# Substitutions in a minibinder against a Dermacoccus peptidase C39 domain-containing protein

The binder covered a surface of a Dermacoccus peptidase C39 domain-containing protein made of loops, short stretches of strand and helix, and a mixture of aromatic and charged side chains. The 64-residue minibinder met this surface with two helices joined by a loop. All structures and binding effects described here were computational predictions, not measurements.

Target sequence: MTEPDQVQGADWEAWRTVGCGVEALHHVLTQADVDVNLNEVLRAALAADGYDDALGWRHRALVEVAAAHGVPGEIVSGLDVDTLTHNGGAVWLVSVTAPEQFACTHLVAPDSRDGRLDVFWPQVHPQFGGRFLADPRWFGPKMTGRGTQFEVSA

Starting binder sequence: NEEIRKIIELYEESLRKVKQEYENYKGLGDVSEEDARNYYEISLMLVASAVRLKIAEVEKALRQ

This is the structural model for those sequences.
Amino acid sequence: MTEPDQVQGADWEAWRTVGCGVEALHHVLTQADVDVNLNEVLRAALAADGYDDALGWRHRALVEVAAAHGVPGEIVSGLDVDTLTHNGGAVWLVSVTAPEQFACTHLVAPDSRDGRLDVFWPQVHPQFGGRFLADPRWFGPKMTGRGTQFEVSA
Amino acid sequence: NEEIRKIIELYEESLRKVKQEYENYKGLGDVSEEDARNYYEISLMLVASAVRLKIAEVEKALRQ
């Protein structure tokens, strides 16, 4: 359980090495035109008891943070790459394993609203200037099946 | 050390799969060479990161 003083004093620089879930969520909020910085997202996620040393960032807590900023989301199981573009697409938070041989799990933020997979991947974004377009045949095999579909209003 | 050998085997397997993935995308007419190269580079970066983390875990365990 994160104490209130730890939450208020939390700083992105101290959390950067384990902050992929927060960075991805911040990107989701930015896509929804929410004016929020990384420290604010980090502190909200920690206040929602969002980080576990063994599990990483809890999807439920990230959904709660987004909802508190007016961006409702729904956790989805059995999520595959074809679903990402259904019904005009969405702004997503998606769990991926890469590389699978090492069972390394990440949280990434694809935006599929234009029918393409415009992916923000925290670990690689500095090398590619933020986001990259992912081919579904490359991206799909990496998905664990769990993610969150966010409702982003026009 | 046996744990390091296992990590090296996983690394080599990962590289083979990343290279095969790259060759598969180069054979597709609707994937640009630039995109295929980007996916290859991203995949290599993630493999290198995973190897680094696993080696660090083994080294930490040996100090115990």

Each design was compared with the baseline, the best design up to that point. All substitutions were in the binder, and residues numbered above 64 belong to the target.

## Design 1: I7N

Predicted affinity was reduced after I7N. Ile7, in the binder's first helix, only grazed the target's Phe102, as did Asn7. The contacts did not explain the loss, although asparagine's poor helix propensity may have contributed.

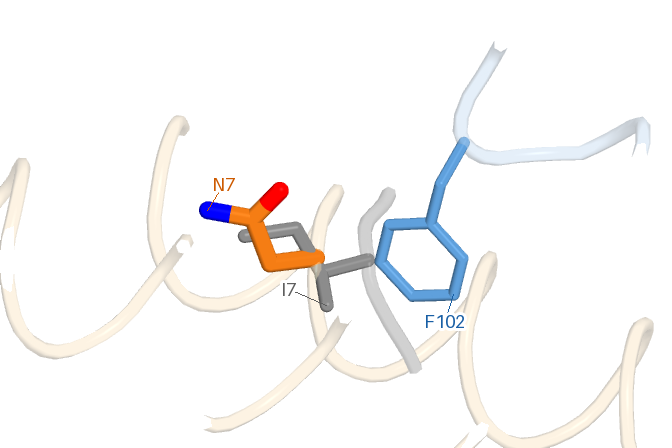
I7N near Phe102, with the old side chain in gray, the new one in orange and target residues in blue. Throughout, dashed lines are the polar contacts of just the one model drawn; a bond that most other predictions lack is treated as absent in the text.

## Design 2: L10K and E21K

Modelled binding weakened after L10K and E21K, both in the first helix. Leu10 had rested against the target's Gln101 and Phe102, whereas Lys10 kept only Phe102. Glu21 had formed a salt bridge with the target's Lys142, and Lys21 put a like charge beside it. Repulsion was a plausible cause, but the substitutions were not separated.

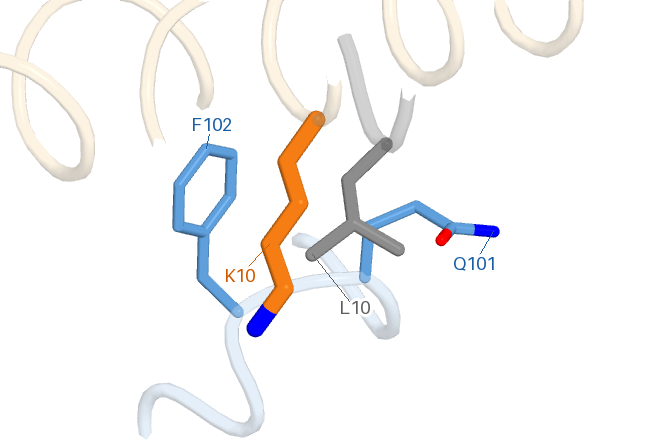
L10K with target Gln101 and Phe102.

## Design 3: S14N

S14N was expected to make binding weaker. Ser14, in the first helix, had hydrogen-bonded to the target's Gln101, while Asn14 lay against Phe102 instead. The small hydroxyl probably fitted this loop better than the longer amide.

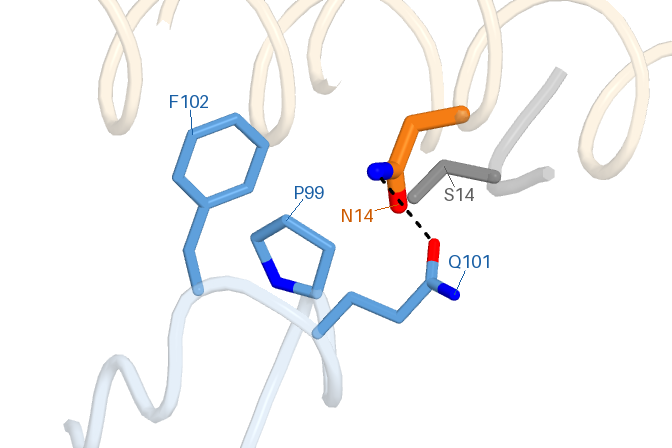
S14N with target Pro99, Gln101 and Phe102.

## Design 4: E21T and L28F

The E21T/L28F variant was predicted to bind far more weakly than the baseline. Glu21 had paired with the target's Lys142, and Leu28, late in the first helix, had brushed Arg137. The variant could not be placed reliably on the target, so its contacts were unknown. Threonine could not preserve the salt bridge, but either substitution might have been responsible.

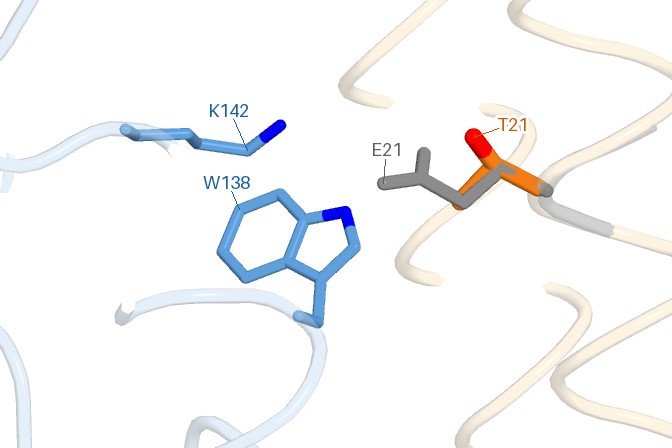
E21T with target Trp138 and Lys142, with the variant laid onto the baseline's pose.

## Design 5: Y39H and V51T

The Y39H/V51T pair, in the second helix, was computed to enhance affinity. Like Tyr39, His39 lay against the target's Ala134, Asp135 and Trp138 and hydrogen-bonded to the Asp135 backbone, although the bond to the Leu133 backbone was lost. Thr51 gave up valine's steady contact with Phe102.

Nearby, binder Tyr25 moved from Arg137 to hydrogen-bond with Asp135, and binder Asp35 gained a salt bridge with Arg116. The smaller ring may have allowed this rearrangement, though neither substitution was isolated. Both were carried forward as the new baseline.

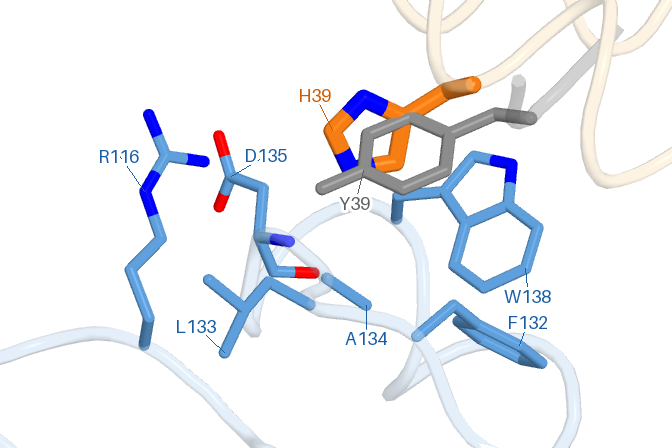
Y39H with target Arg116, Phe132, Leu133, Ala134, Asp135 and Trp138.

## Design 6: H39Q and A50L

For H39Q with A50L, the prediction was a severely impaired binder. Gln39 retained the target's Trp138 but lost Ala134 and Asp135, including the backbone hydrogen bond. Further along the second helix, Leu50 touched Pro99 and Phe102 just as alanine had. The visible losses lay at position 39, though crowding by leucine could not be excluded.

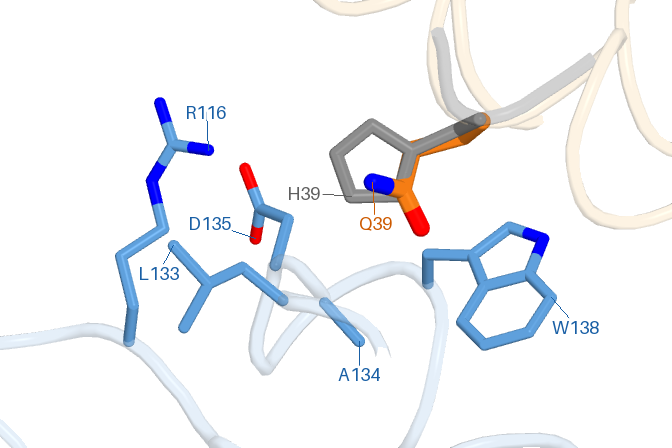
H39Q with target Arg116, Leu133, Ala134, Asp135 and Trp138.

## Design 7: S49T

Predicted affinity was essentially unchanged after S49T. Ser49, in the second helix, had skimmed the target's Gln123, Val124 and His125. With its extra methyl group, Thr49 sat more closely against Gln123 and Val124, to no evident benefit, and it was not kept.

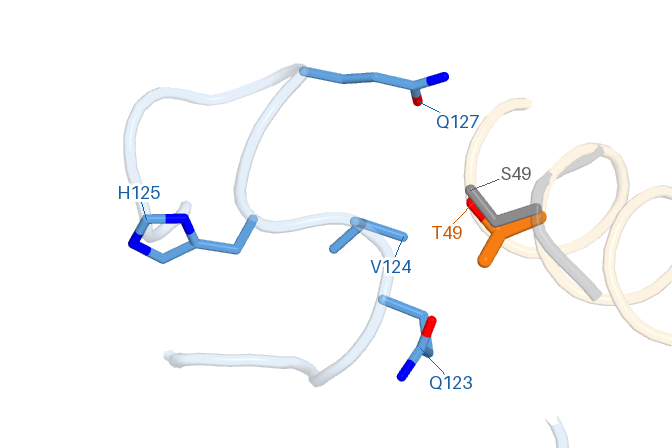
S49T with target Gln123, Val124, His125 and Gln127.

## Design 8: R52Y

Modelled binding improved after R52Y. Arg52, in the second helix, had no stable partner on the target, whereas Tyr52 settled against His125, plausibly because an aromatic ring offers a good face to histidine.

Contacts along the first helix also changed. Binder Ser14 exchanged its hydrogen bond to Gln101 for one to the Pro99 backbone, and binder Lys17 and Val18 came to rest on Pro99. The gain may therefore have extended beyond the ring contact. R52Y joined Y39H and V51T in the baseline.

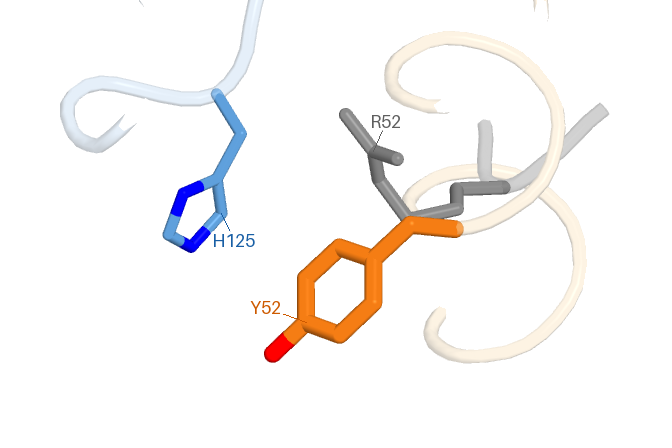
R52Y with target His125.

## Design 9: L10Q and H39Q

L10Q with H39Q was expected to weaken binding. Gln10 kept leucine's contact with the target's Phe102, but with a more polar side chain. Gln39 held Ala134, Trp138 and the Asp135 backbone hydrogen bond, yet no longer lay against Asp135, and binder Ile42 lost Trp138. Looser packing at either site could have accounted for the result.

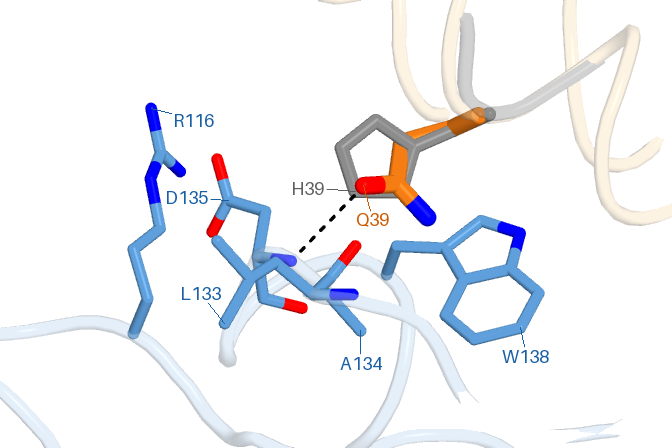
H39Q with target Arg116, Leu133, Ala134, Asp135 and Trp138.

## Design 10: I8L

The I8L variant was predicted to bind about as well as the baseline. Neither residue at this first-helix position made lasting contact with the target, consistent with a neutral exchange of similar hydrophobic side chains. Ile8 was retained.

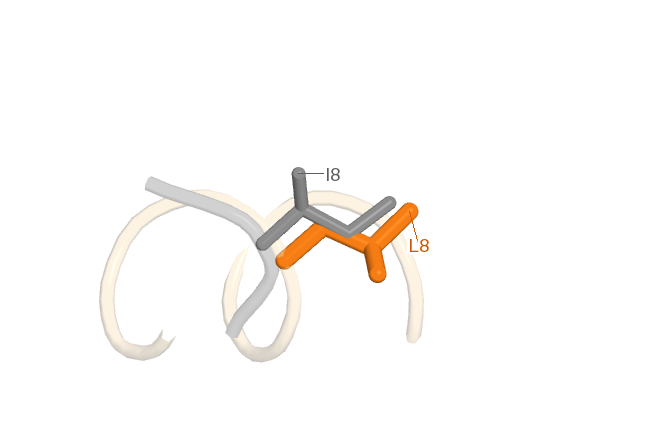
I8L, with no target residue close enough to be drawn.

## Design 11: H39M and L53N

The H39M/L53N pair was computed to lower affinity sharply. Met39 kept the target's Ala134 and Trp138 but lost Asp135 and its backbone hydrogen bond. In the same helix, Leu53 had covered Val124 and His125, whereas Asn53 hydrogen-bonded to the Gln123 backbone instead. That bond apparently did not offset the losses, whose separate costs were unknown.

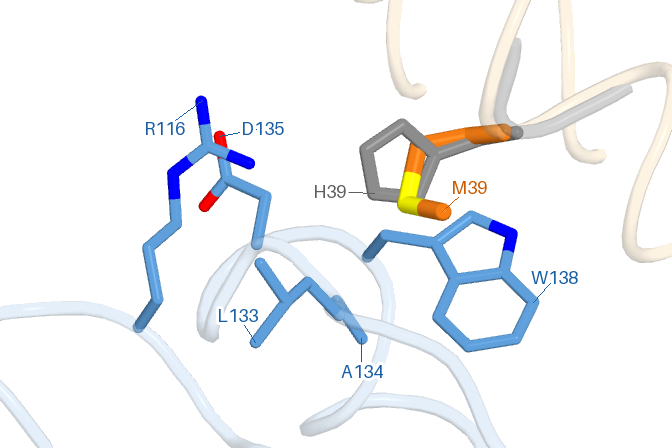
H39M with target Arg116, Leu133, Ala134, Asp135 and Trp138.

## Design 12: L28F and L46R

For L28F with L46R, the prediction was a greatly impaired binder. Phe28 lay against the target's Arg137, as leucine had. Leu46, midway along the second helix, had nestled against Glu100, Trp121 and Phe132, but Arg46 reached to Pro99 and hydrogen-bonded to Gln123. The binder shifted, and its Leu10 lost Phe102. A long, charged side chain probably suited this largely aromatic site poorly, although L28F may have contributed.

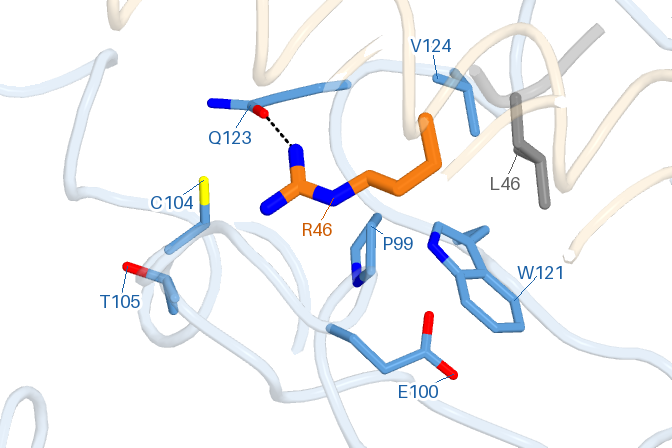
L46R with target Pro99, Glu100, Cys104, Thr105, Trp121, Gln123 and Val124.

## Design 13: K54S

Predicted affinity remained about the same after K54S. Lys54, in the second helix, had leaned on the target's Phe102, which Ser54 scarcely reached. The salt bridge between binder Asp35 and target Arg116 also disappeared, suggesting that neither contact was essential. The baseline kept Lys54.

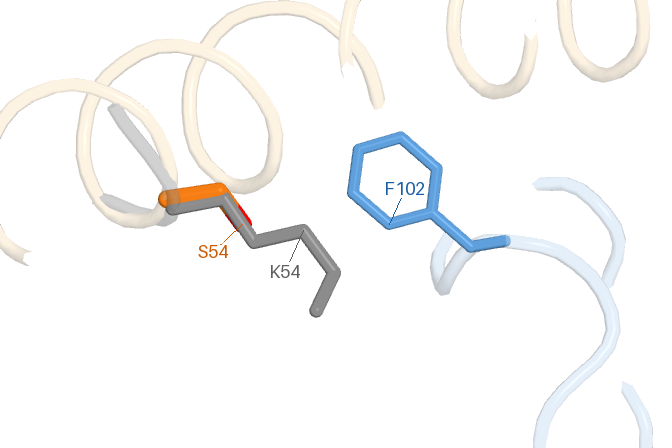
K54S with target Phe102.

## Design 14: S14F and L46Y

Modelled binding fell steeply after S14F and L46Y. Phe14 lost serine's hydrogen bond to the target's Pro99 backbone and found no consistent partner. Tyr46 kept Trp121 but exchanged Glu100 and Phe132 for Pro99, Trp138 and Lys142. The binder moved, breaking first-helix contacts with Pro99 and Phe102. Either ring may have been too bulky for the original arrangement.

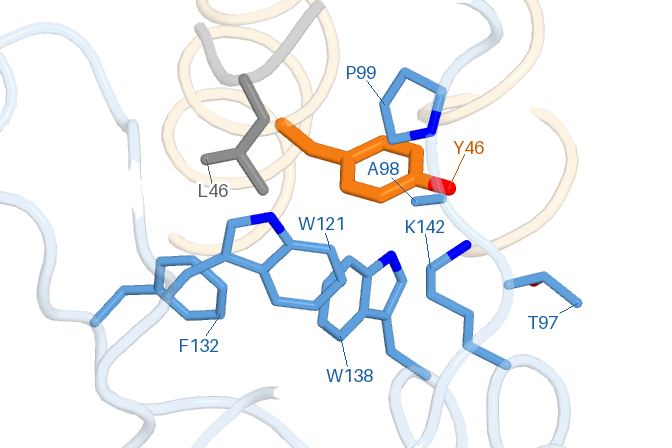
L46Y with target Thr97, Ala98, Pro99, Trp121, Phe132, Trp138 and Lys142.

## Design 15: V31E and T51R

V31E with T51R was expected to make binding much weaker. Val31, in the binder's loop, had just reached the target's Arg137. Glu31 formed a salt bridge with it but also approached the negatively charged Asp135. Arg51, like threonine, made only glancing contact with Phe102. Repulsion may have outweighed the new bridge, though an effect of Arg51 remained possible.

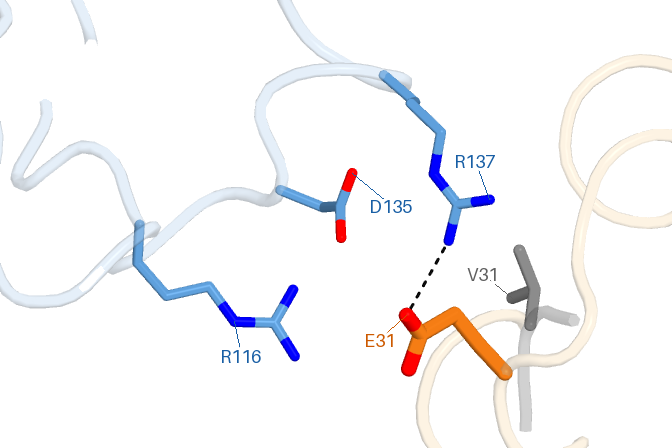
V31E with target Arg116, Asp135 and Arg137.

## Design 16: E57V and K60R

The E57V/K60R variant was predicted to be a weaker binder than the baseline. Near the end of the second helix, Val57 touched the target's Thr17 as glutamate had, and neither lysine nor arginine at position 60 engaged the target steadily. Binder Val18 lost Pro99 and Glu100, but the local contacts offered no clear explanation.

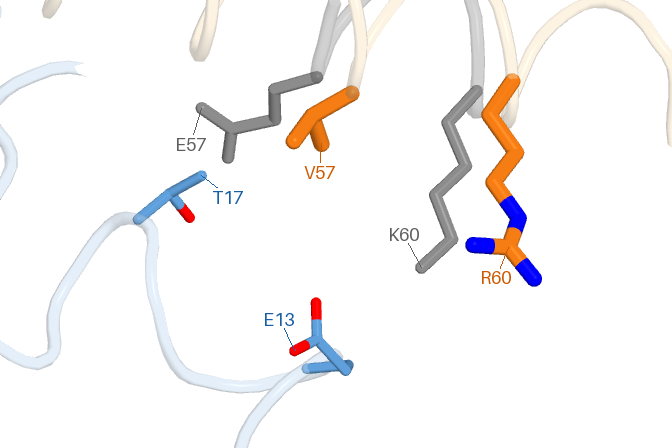
E57V and K60R with target Glu13 and Thr17.

## Design 17: H39Q

H39Q alone was computed to lower affinity greatly. Gln39 kept only the target's Trp138, losing histidine's contacts with Ala134 and Asp135 and its backbone hydrogen bond. Binder Ser14, Lys17 and Val18 also left Pro99.

This design isolated position 39 and suggested that a compact ring held the site better than a flexible amide. The penalty had been smaller alongside L10Q, where the backbone bond survived, so its size appeared to depend on context.

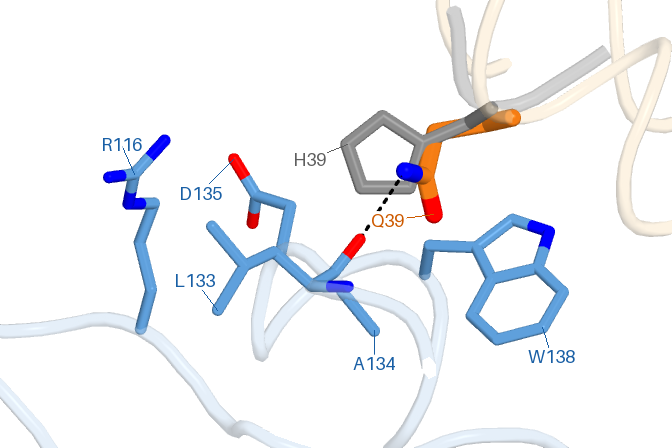
H39Q with target Arg116, Leu133, Ala134, Asp135 and Trp138.

## Design 18: V31R and L46I

For V31R with L46I, the prediction was a strongly impaired binder. In place of valine's light contact, Arg31 paired with the target's Asp135 but brought a like charge near Arg137, mirroring Glu31. Ile46 kept Trp121 and gained Trp138, while losing Glu100 and Phe132. Charge conflict and isoleucine's different branching were both plausible causes.

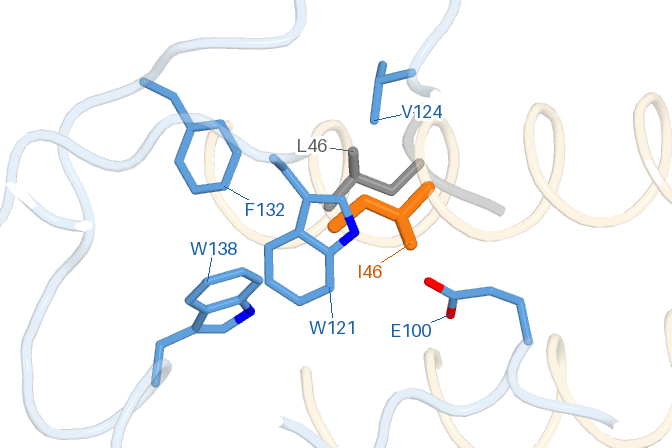
L46I with target Glu100, Trp121, Val124, Phe132 and Trp138.

## The final design

The best design overall was design 8, carrying Y39H, V51T and R52Y. It was predicted to bind far better than the starting binder, and its interface was modelled with confidence.

Final binder sequence: NEEIRKIIELYEESLRKVKQEYENYKGLGDVSEEDARNHYEISLMLVASATYLKIAEVEKALRQ

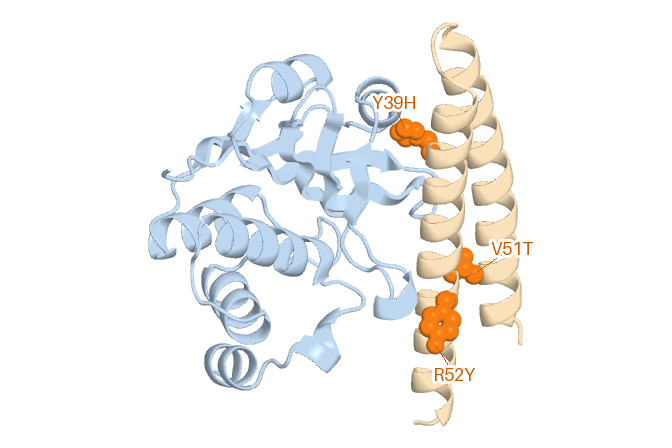
The final complex, with the target in pale blue, the binder in pale orange and side chains that differ from the start as orange spheres.

## What the predictions favored

On the binder's second helix, the predictions favored histidine at position 39, lying against the target's Ala134, Asp135 and Trp138 and bonding to the Asp135 backbone. They also favored tyrosine at 52 against His125. Single substitutions supported both choices. Paired substitutions suggested keeping leucine at 46, against Trp121 and Phe132, and at 53, over Val124 and His125.

On the first helix, the predictions favored a small hydrogen-bonding serine at 14 beside the target's Pro99 loop. Less directly, they supported a hydrophobic leucine at 10 against Phe102 and an acidic residue at 21 opposite Lys142. The conservative substitutions I8L and S49T were tolerated, as was K54S.

The predictions argued against asparagine at 7 or 14 and glutamine at 39. Designs with methionine at 39, with arginine, tyrosine or isoleucine at 46, or with either charge at 31 near the target's Asp135 and Arg137 also fared poorly, although each carried a second substitution. New salt bridges or hydrogen bonds did not by themselves ensure better predicted binding.